# Side-chain swaps in a minibinder against tubulin-specific chaperone A

Our target is tubulin-specific chaperone A: MADPRVKQIKIKTGVVKRLTKEKVSYEKEVVKTEEKVEKMKEDKKDEYEIKKMIEVLQESKMMIPDTLKRLNNAYSDLENLLTKEEDLKETEEYKAGQTALEEAKAVMPSS

Our starting binder has 63 residues: SPFAEAVASIIRKHLSFIEAVARGDKNVDPDEEFNKIFESVEKNDELFFIAFRLTSITRKIIQ

Predicted structure:
């Protein structure tokens, strides 16, 4: 159970899983903030306050490409590790890694 | 409140990691530590959001 290869699979799987959820979370935040900006315009809020909210929106939008870059790196890192450690294929940790790659691919751009 | 206590716990875990890095502890793996934090909050979307925002800040601090 203390196999360092299994530990590495678990760690890299965790990185992929949290970055996948992080990307989804930022995407949801962008939608909510876009809605808030539109509501502020509809309510004729002060233009300065609207501009500040637009800045918040742009910051959130910029986090998505950064998160995707880190997710791509984590995805490749885990994928390479699973290829290298194929003799661990029956372990629950290995199977969880494969699932994490599948879930990450679903939120990544088609390529 | 339980929510405030959970947020405080997330903050303390990030601060503890920053302190370990600042004192040169080479046995601290950032990904392993961040994974532990996220495992503790994986079922609560609000805490998860707070945790990954703090992790982003923490990465900038320890660069």
């Amino acid at each position: 159970m203390a196999d360092p290869r299994v530990k590495q699979i678990k760690i890299k799987t965790g990185v992929v899983k949290r970055l996948t959820k992080e990307k989804v979370s930022y995407e949801k935040e962008v939608v909510k903030t876009e809605e808030k900006v539109e509501k502020m315009k509809e309510d004729k809020k002060d233009e300065y306050e609207i501009k500040k909210m637009i800045e918040v929106l742009q910051e959130s939008k910029m986090m998505i490409p950064d998160t995707l870059k880190r997710l791509n790196n984590a995805y490749s890192d885990l994928e390479n590790l699973l290829t290298k450690e194929e003799d661990l294929k029956e372990t629950e940790e290995y199977k969880a890694g494969q699932t994490a790659l599948e879930e990450a691919k679903a939120v990544m751009p088609s390529s | 409140s339980p929510f405030a206590e959970a947020v405080a716990s997330i903050i303390r875990k990030h601060l503890s990691f920053i302190e370990a890095v600042a004192r040169g502890d080479k046995n601290v793996d950032p990904d392993e530590e961040f994974n532990k934090i996220f495992e503790s909050v994986e079922k609560n979307d609000e805490l998860f959001f707070i945790a990954f925002r703090l992790t982003s800040i923490t990465r900038k601090i320890i660069q």

The site lies along the target's helices. At one end, I11, G14 and V15 form a small nonpolar patch between the positive K7 and R18. Further along come K21, E22, S25, Y26 and E29, with E59, S60, M63, D66 and R70 alongside. The binder meets this surface mainly with its second and third helices.

Every structure and effect here is a model's prediction, untested at the bench. We compare each design with the best so far, which we call the working design.

## F49L

We begin on the binder's third helix, where F49 rests against the target's E29. F49L on the target: probably a wash. Leucine reaches the target's S25 and Y26 as well, but binder F52 loses S25, so the changes may cancel. We keep F49.

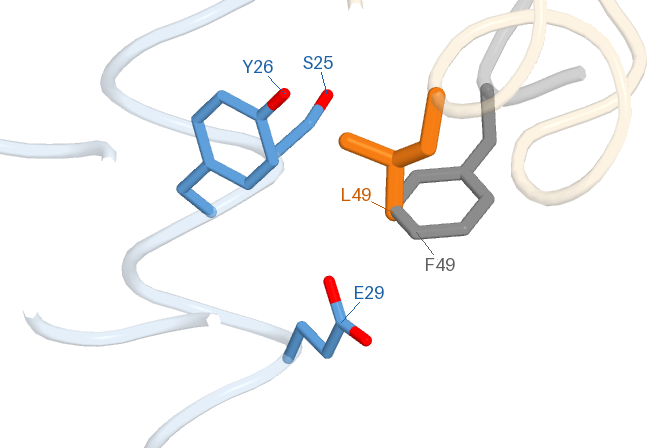
F49L, with the old side chain in gray, the new one in orange, and target S25, Y26 and E29 in blue. Only one of the repeated predictions is pictured each time, with dashes for its possible hydrogen bonds; the description keeps to bonds found in a majority of the models.

## E32G

On the second helix, E32 forms a salt bridge with target K7 and leans on I11. When you put E32G into the binder, predicted affinity falls. Glycine only grazes I11 and cannot pair with K7, and its flexibility may also weaken the helix. E32 stays.

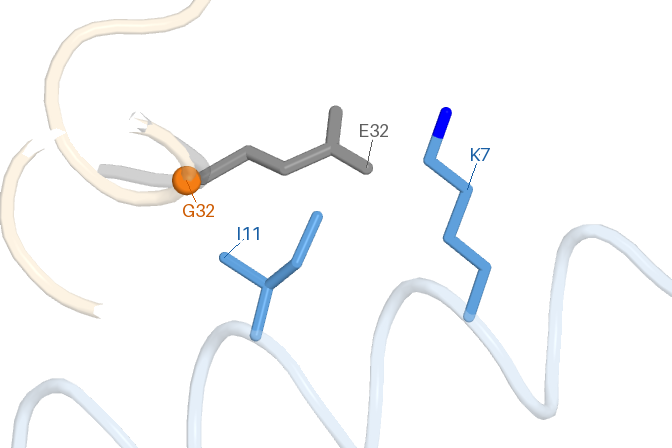
E32G beside target K7 and I11.

## R59E

The binder's R59 sits near two other positive side chains, the target's R18 and R70. After R59E, the binder is expected to hold on more tightly than the working design does. The glutamate hardly reaches R70, so the likely benefit is relief from repulsion. We carry R59E forward.

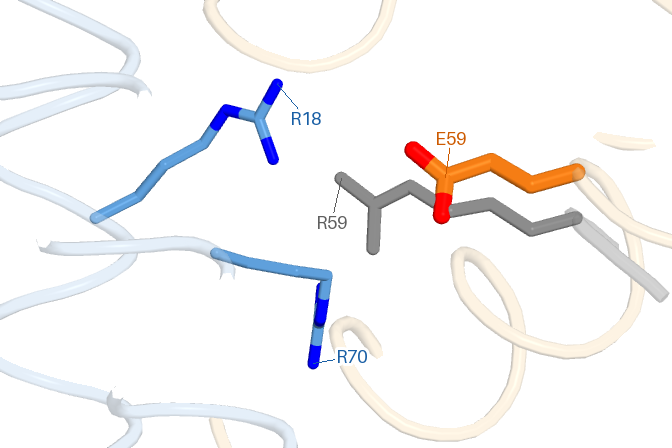
R59E with target R18 and R70.

## E32M and N35Y

Binder E32 contacts target K7 and I11, while binder N35 lies against G14 and hydrogen-bonds to R18 and the backbone of I11. E32M with N35Y on the target: probable severe impairment. The binder cannot be placed reliably, so we can neither describe new contacts nor divide the blame. We take neither swap.

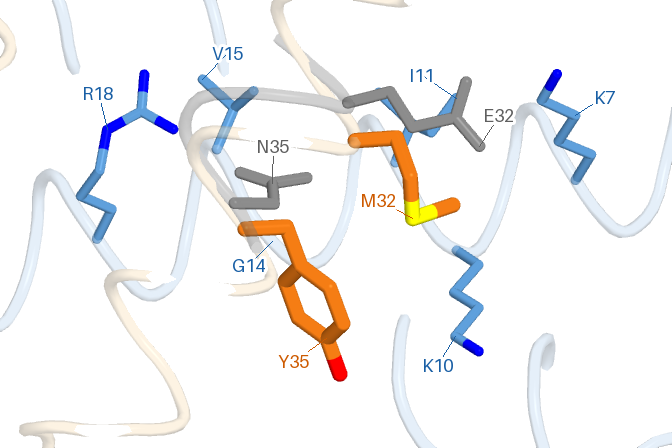
E32M and N35Y with target K7, I11, G14, V15 and R18.

## F52A

Binder F52 spreads its ring across target E22, S25 and Y26. When you put F52A in, computed affinity holds. Alanine keeps only E22, and binder D31 loses its salt bridge to R18, but binder F38 and F48 now reach E22, perhaps compensating. The working design is unchanged.

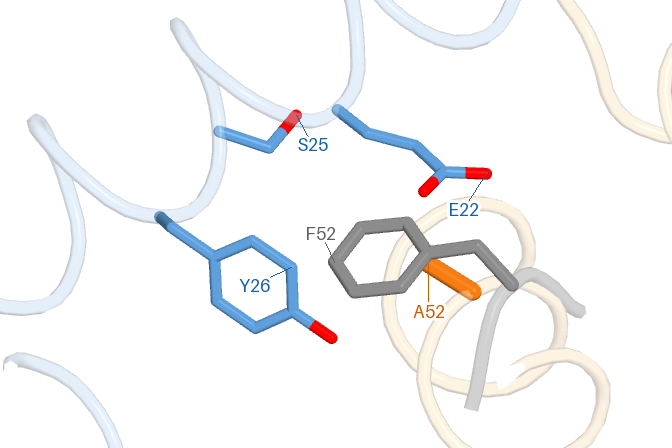
F52A facing target E22, S25 and Y26.

## N35L

Now N35 changes alone, with its hydrogen bonds to target I11 and R18 at stake. After N35L, the modelled grip is far looser than the working design's. Leucine merely brushes G14. It is close to asparagine in size but has no polar group, which suggests that those bonds matter greatly. We keep N35.

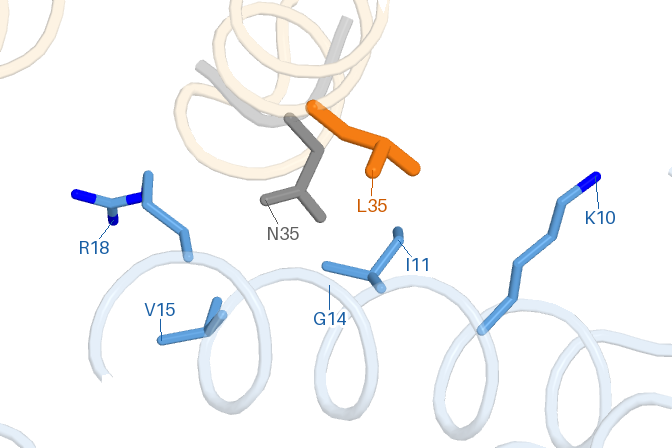
N35L among target K10, I11, G14, V15 and R18.

## F38A

One turn along the second helix, F38 lies against target R18. F38A on the target: probable improvement. Alanine still touches R18, binder N35 gains a hydrogen bond to the backbone of V15, and binder F48 reaches E22. A smaller side chain may let the helix seat better. A38 joins the working design.

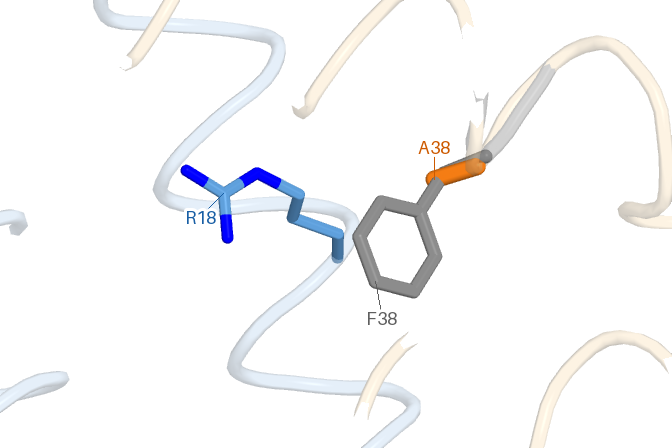
F38A next to target R18.

## A38D

That alanine meets target R18 with just a methyl group. When you put A38D into the binder, predicted affinity drops steeply. Yet aspartate keeps the contact and adds a salt bridge to R18, and binder F49 gains S25. Perhaps stripping water from a charge here costs more than the bridge repays. We stay with alanine.

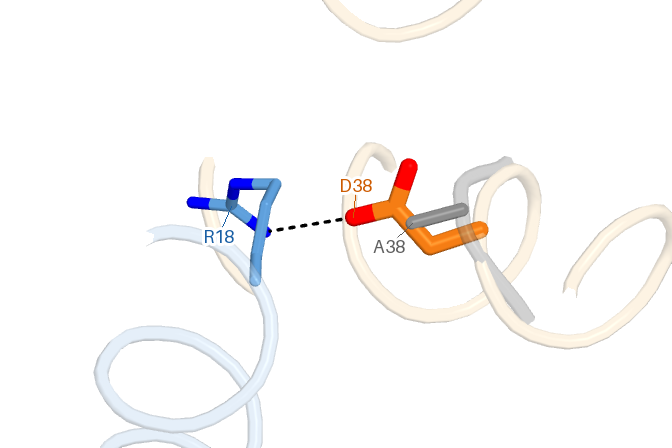
A38D next to target R18.

## E32G and E42D

This design pairs E32G, at the contact with target K7 and I11, with E42D, in a binder loop that makes a backbone hydrogen bond to target K21. After both swaps, the binder is predicted to hold on more loosely. D42 keeps that bond and adds a salt bridge to K21, while G32 loses K7 and most of its contact with I11. Since E32G hurts on its own, it is the likelier culprit. Neither is kept.

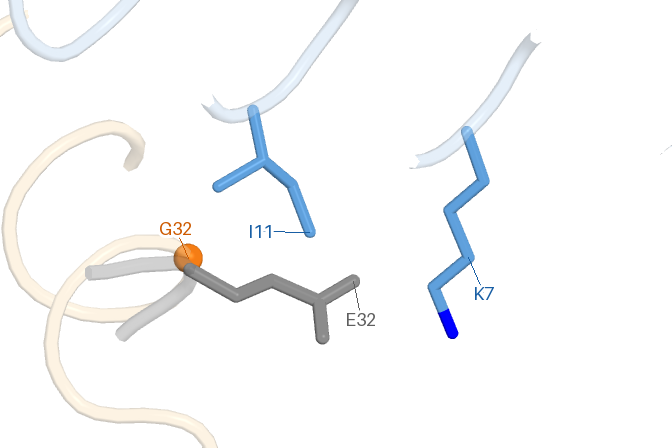
The E32G swap with target K7 and I11.

## D45Q

D45, early in the binder's third helix, only skims target K21. D45Q on the target: probable impairment, and a large one. Glutamine finds no lasting partner, binder F48 loses E22, and binder F52 loses S25. Aspartate often stabilizes the start of a helix, so its role may be structural, though the contacts cannot establish that. D45 stays.

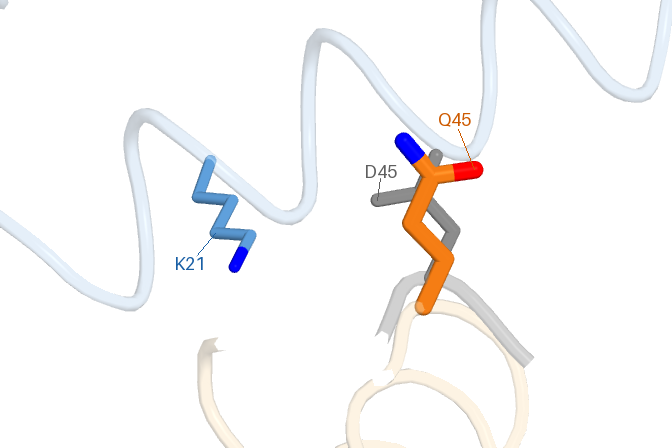
D45Q near target K21.

## F49L and F52A

Binder F49 now touches target Y26 and E29, and F52 covers E22, S25 and Y26. When you put F49L and F52A in together, predicted affinity rises. L49 spans S25, Y26 and E29, and A52 meets E22 and Y26. Elsewhere, binder F48 gains S25 and N35 settles against V15.

Each swap alone is neutral in an earlier working design, so the apparently closer fit may need the pair, the presence of A38, or both. We carry both swaps forward.

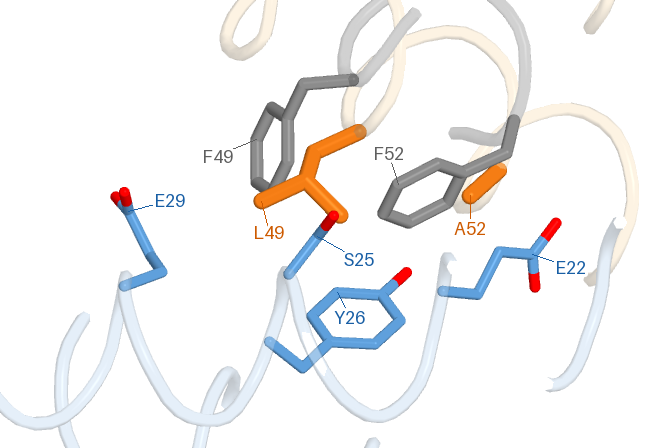
F49L and F52A across target E22, S25, Y26 and E29.

## R53N and S56D

Binder R53 rests on target Y26, forms a salt bridge with the target's E59 and hydrogen-bonds to S60. Binder S56 hydrogen-bonds to target R70. After R53N and S56D, the computed hold is looser than the working design's. D56 makes a salt bridge with R70, but N53 has only a hydrogen bond to Y26. Losing arginine's reach could be responsible, as could placing an acid near target D66. We drop both.

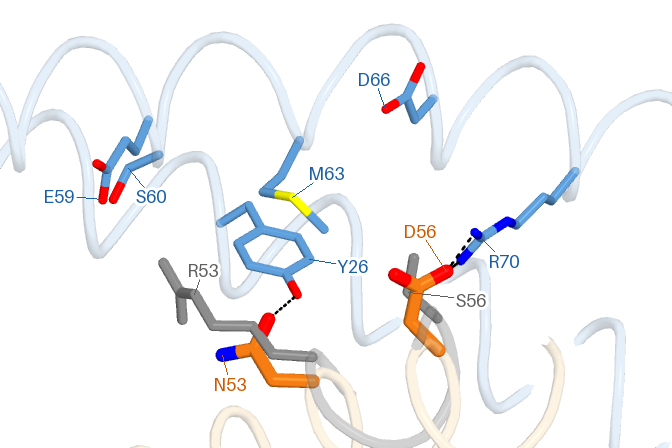
R53N and S56D with target Y26, E59, S60, D66 and R70.

## F17I

F17 sits on the binder's first helix and has no persistent contact with the target. F17I on the target: probable improvement. Isoleucine has none either, so the contacts do not explain this result; packing within the binder is one possibility. I17 enters the working design.

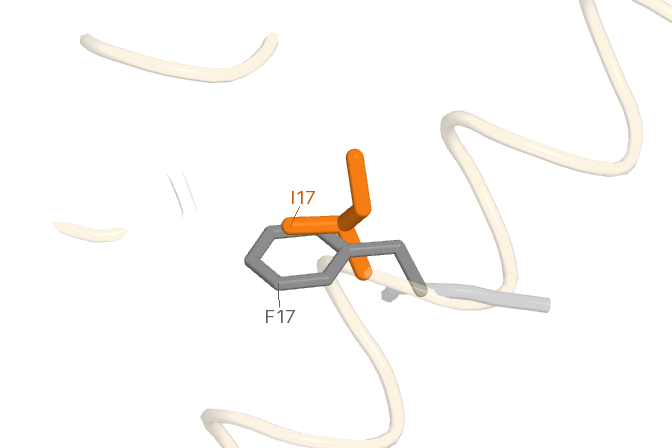
F17I, with no target residue close enough to draw.

## F34Y

On the second helix, F34 makes glancing contact with target R18. When you put F34Y in, predicted affinity stays about level. Tyrosine is just as marginal against R18, and its hydroxyl seems to add nothing. We keep F34.

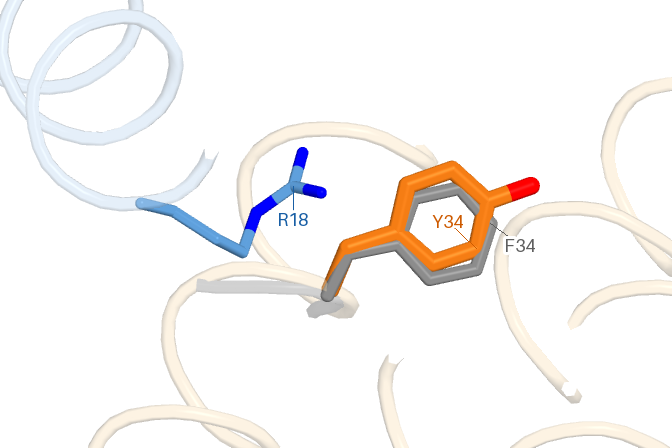
F34Y near target R18.

## S56E

In the current working design, S56 hydrogen-bonds to target D66. After S56E, the binder is expected to hold on about as tightly as before. Glutamate lies against target M63 and R70 but brings its negative charge close to D66, so gain and penalty plausibly offset. Serine stays.

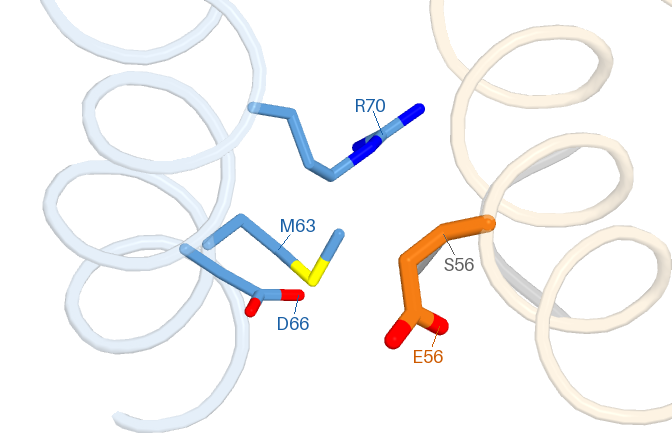
S56E among target M63, D66 and R70.

## K60Y

Near the binder's end, K60 is only just within reach of target D66. K60Y on the target: a probable wash. Tyrosine makes no consistent contact, which suggests that this position contributes little to the interface. We leave K60 in place.

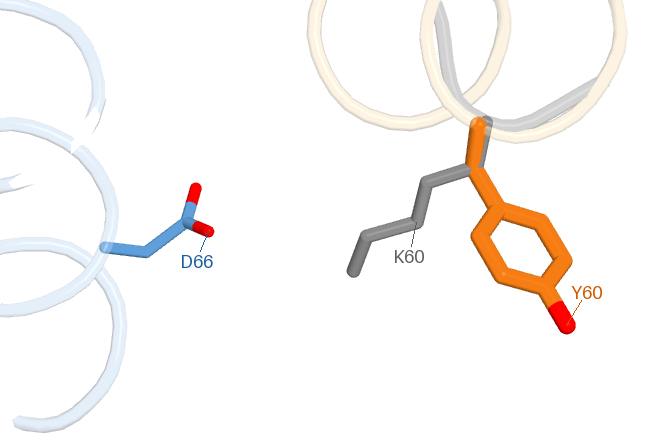
K60Y near target D66.

## R53K

We return to binder R53 and its target partners Y26, E59 and S60. When you put R53K in, modelled affinity holds. Lysine stays against Y26 but gives up the salt bridge and hydrogen bond. Those links may therefore be dispensable when a long, positive side chain remains. We retain R53.

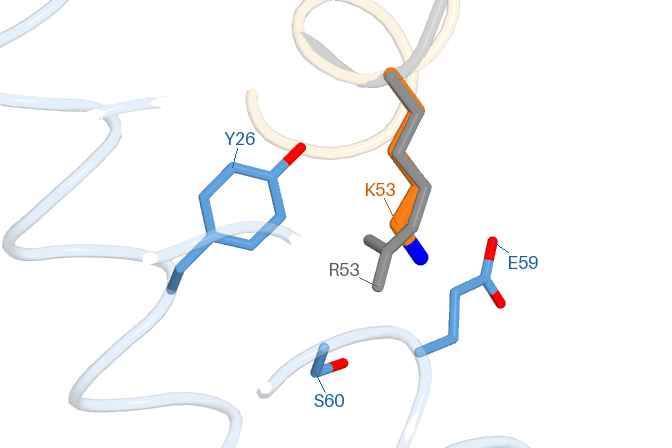
R53K with target Y26, E59 and S60.

## E32W and N35M

Binder E32 still engages target K7 and I11, while N35 nestles against G14 and V15 and hydrogen-bonds to R18 and the target backbone. After E32W and N35M, the predicted hold is looser than the working design's. Tryptophan lies on target K10 and I11, methionine touches G14, and binder E59 gains a salt bridge to R18. These contacts apparently fail to replace the lost polar bonds, and neither swap is kept.

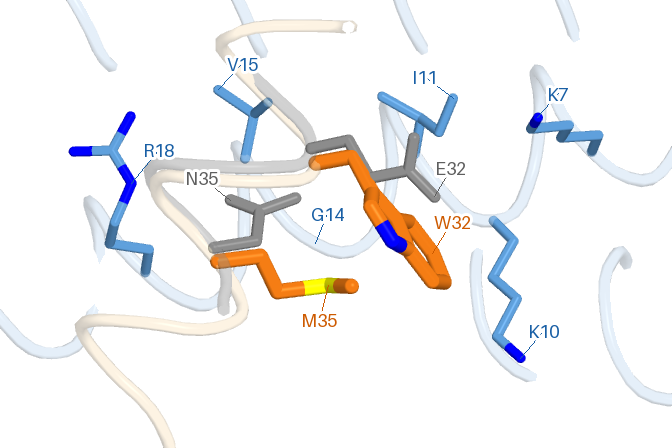
E32W and N35M with target K7, K10, I11, G14, V15 and R18.

## F17I, F38A, F49L, F52A and R59E together

The best design of the series carries these five swaps. It is predicted to be far better than the start, and its interface is modelled with confidence.

Its sequence is: SPFAEAVASIIRKHLSIIEAVARGDKNVDPDEEFNKIAESVEKNDELFLIAARLTSITEKIIQ

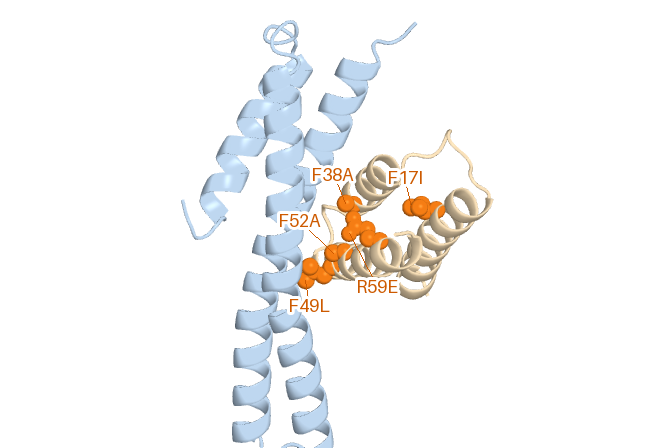
The whole complex, with the target in pale blue, the binder in pale orange, and side chains that differ from the start as orange spheres.

So what does this target want? On the binder's second helix, the predictions favor glutamate at 32 for target K7, and asparagine at 35 to hydrogen-bond with R18 and the backbone around G14. Every design that replaces either fares worse. At 38, against R18, they favor a small, uncharged alanine.

On the third helix, they favor F48 with the smaller L49 and A52 over the target stretch from K21 to E29, and a long, positive side chain at 53 against Y26. Serine suffices at 56. Binder position 59 does better as glutamate, which ends up in a salt bridge with target R70. Away from the main contacts, they favor isoleucine at 17 and keeping aspartate at 45.

They argue against a positive charge beside the target's arginines, glycine at 32, hydrophobic replacements at 35, and aspartate at 38, even though it offers a salt bridge.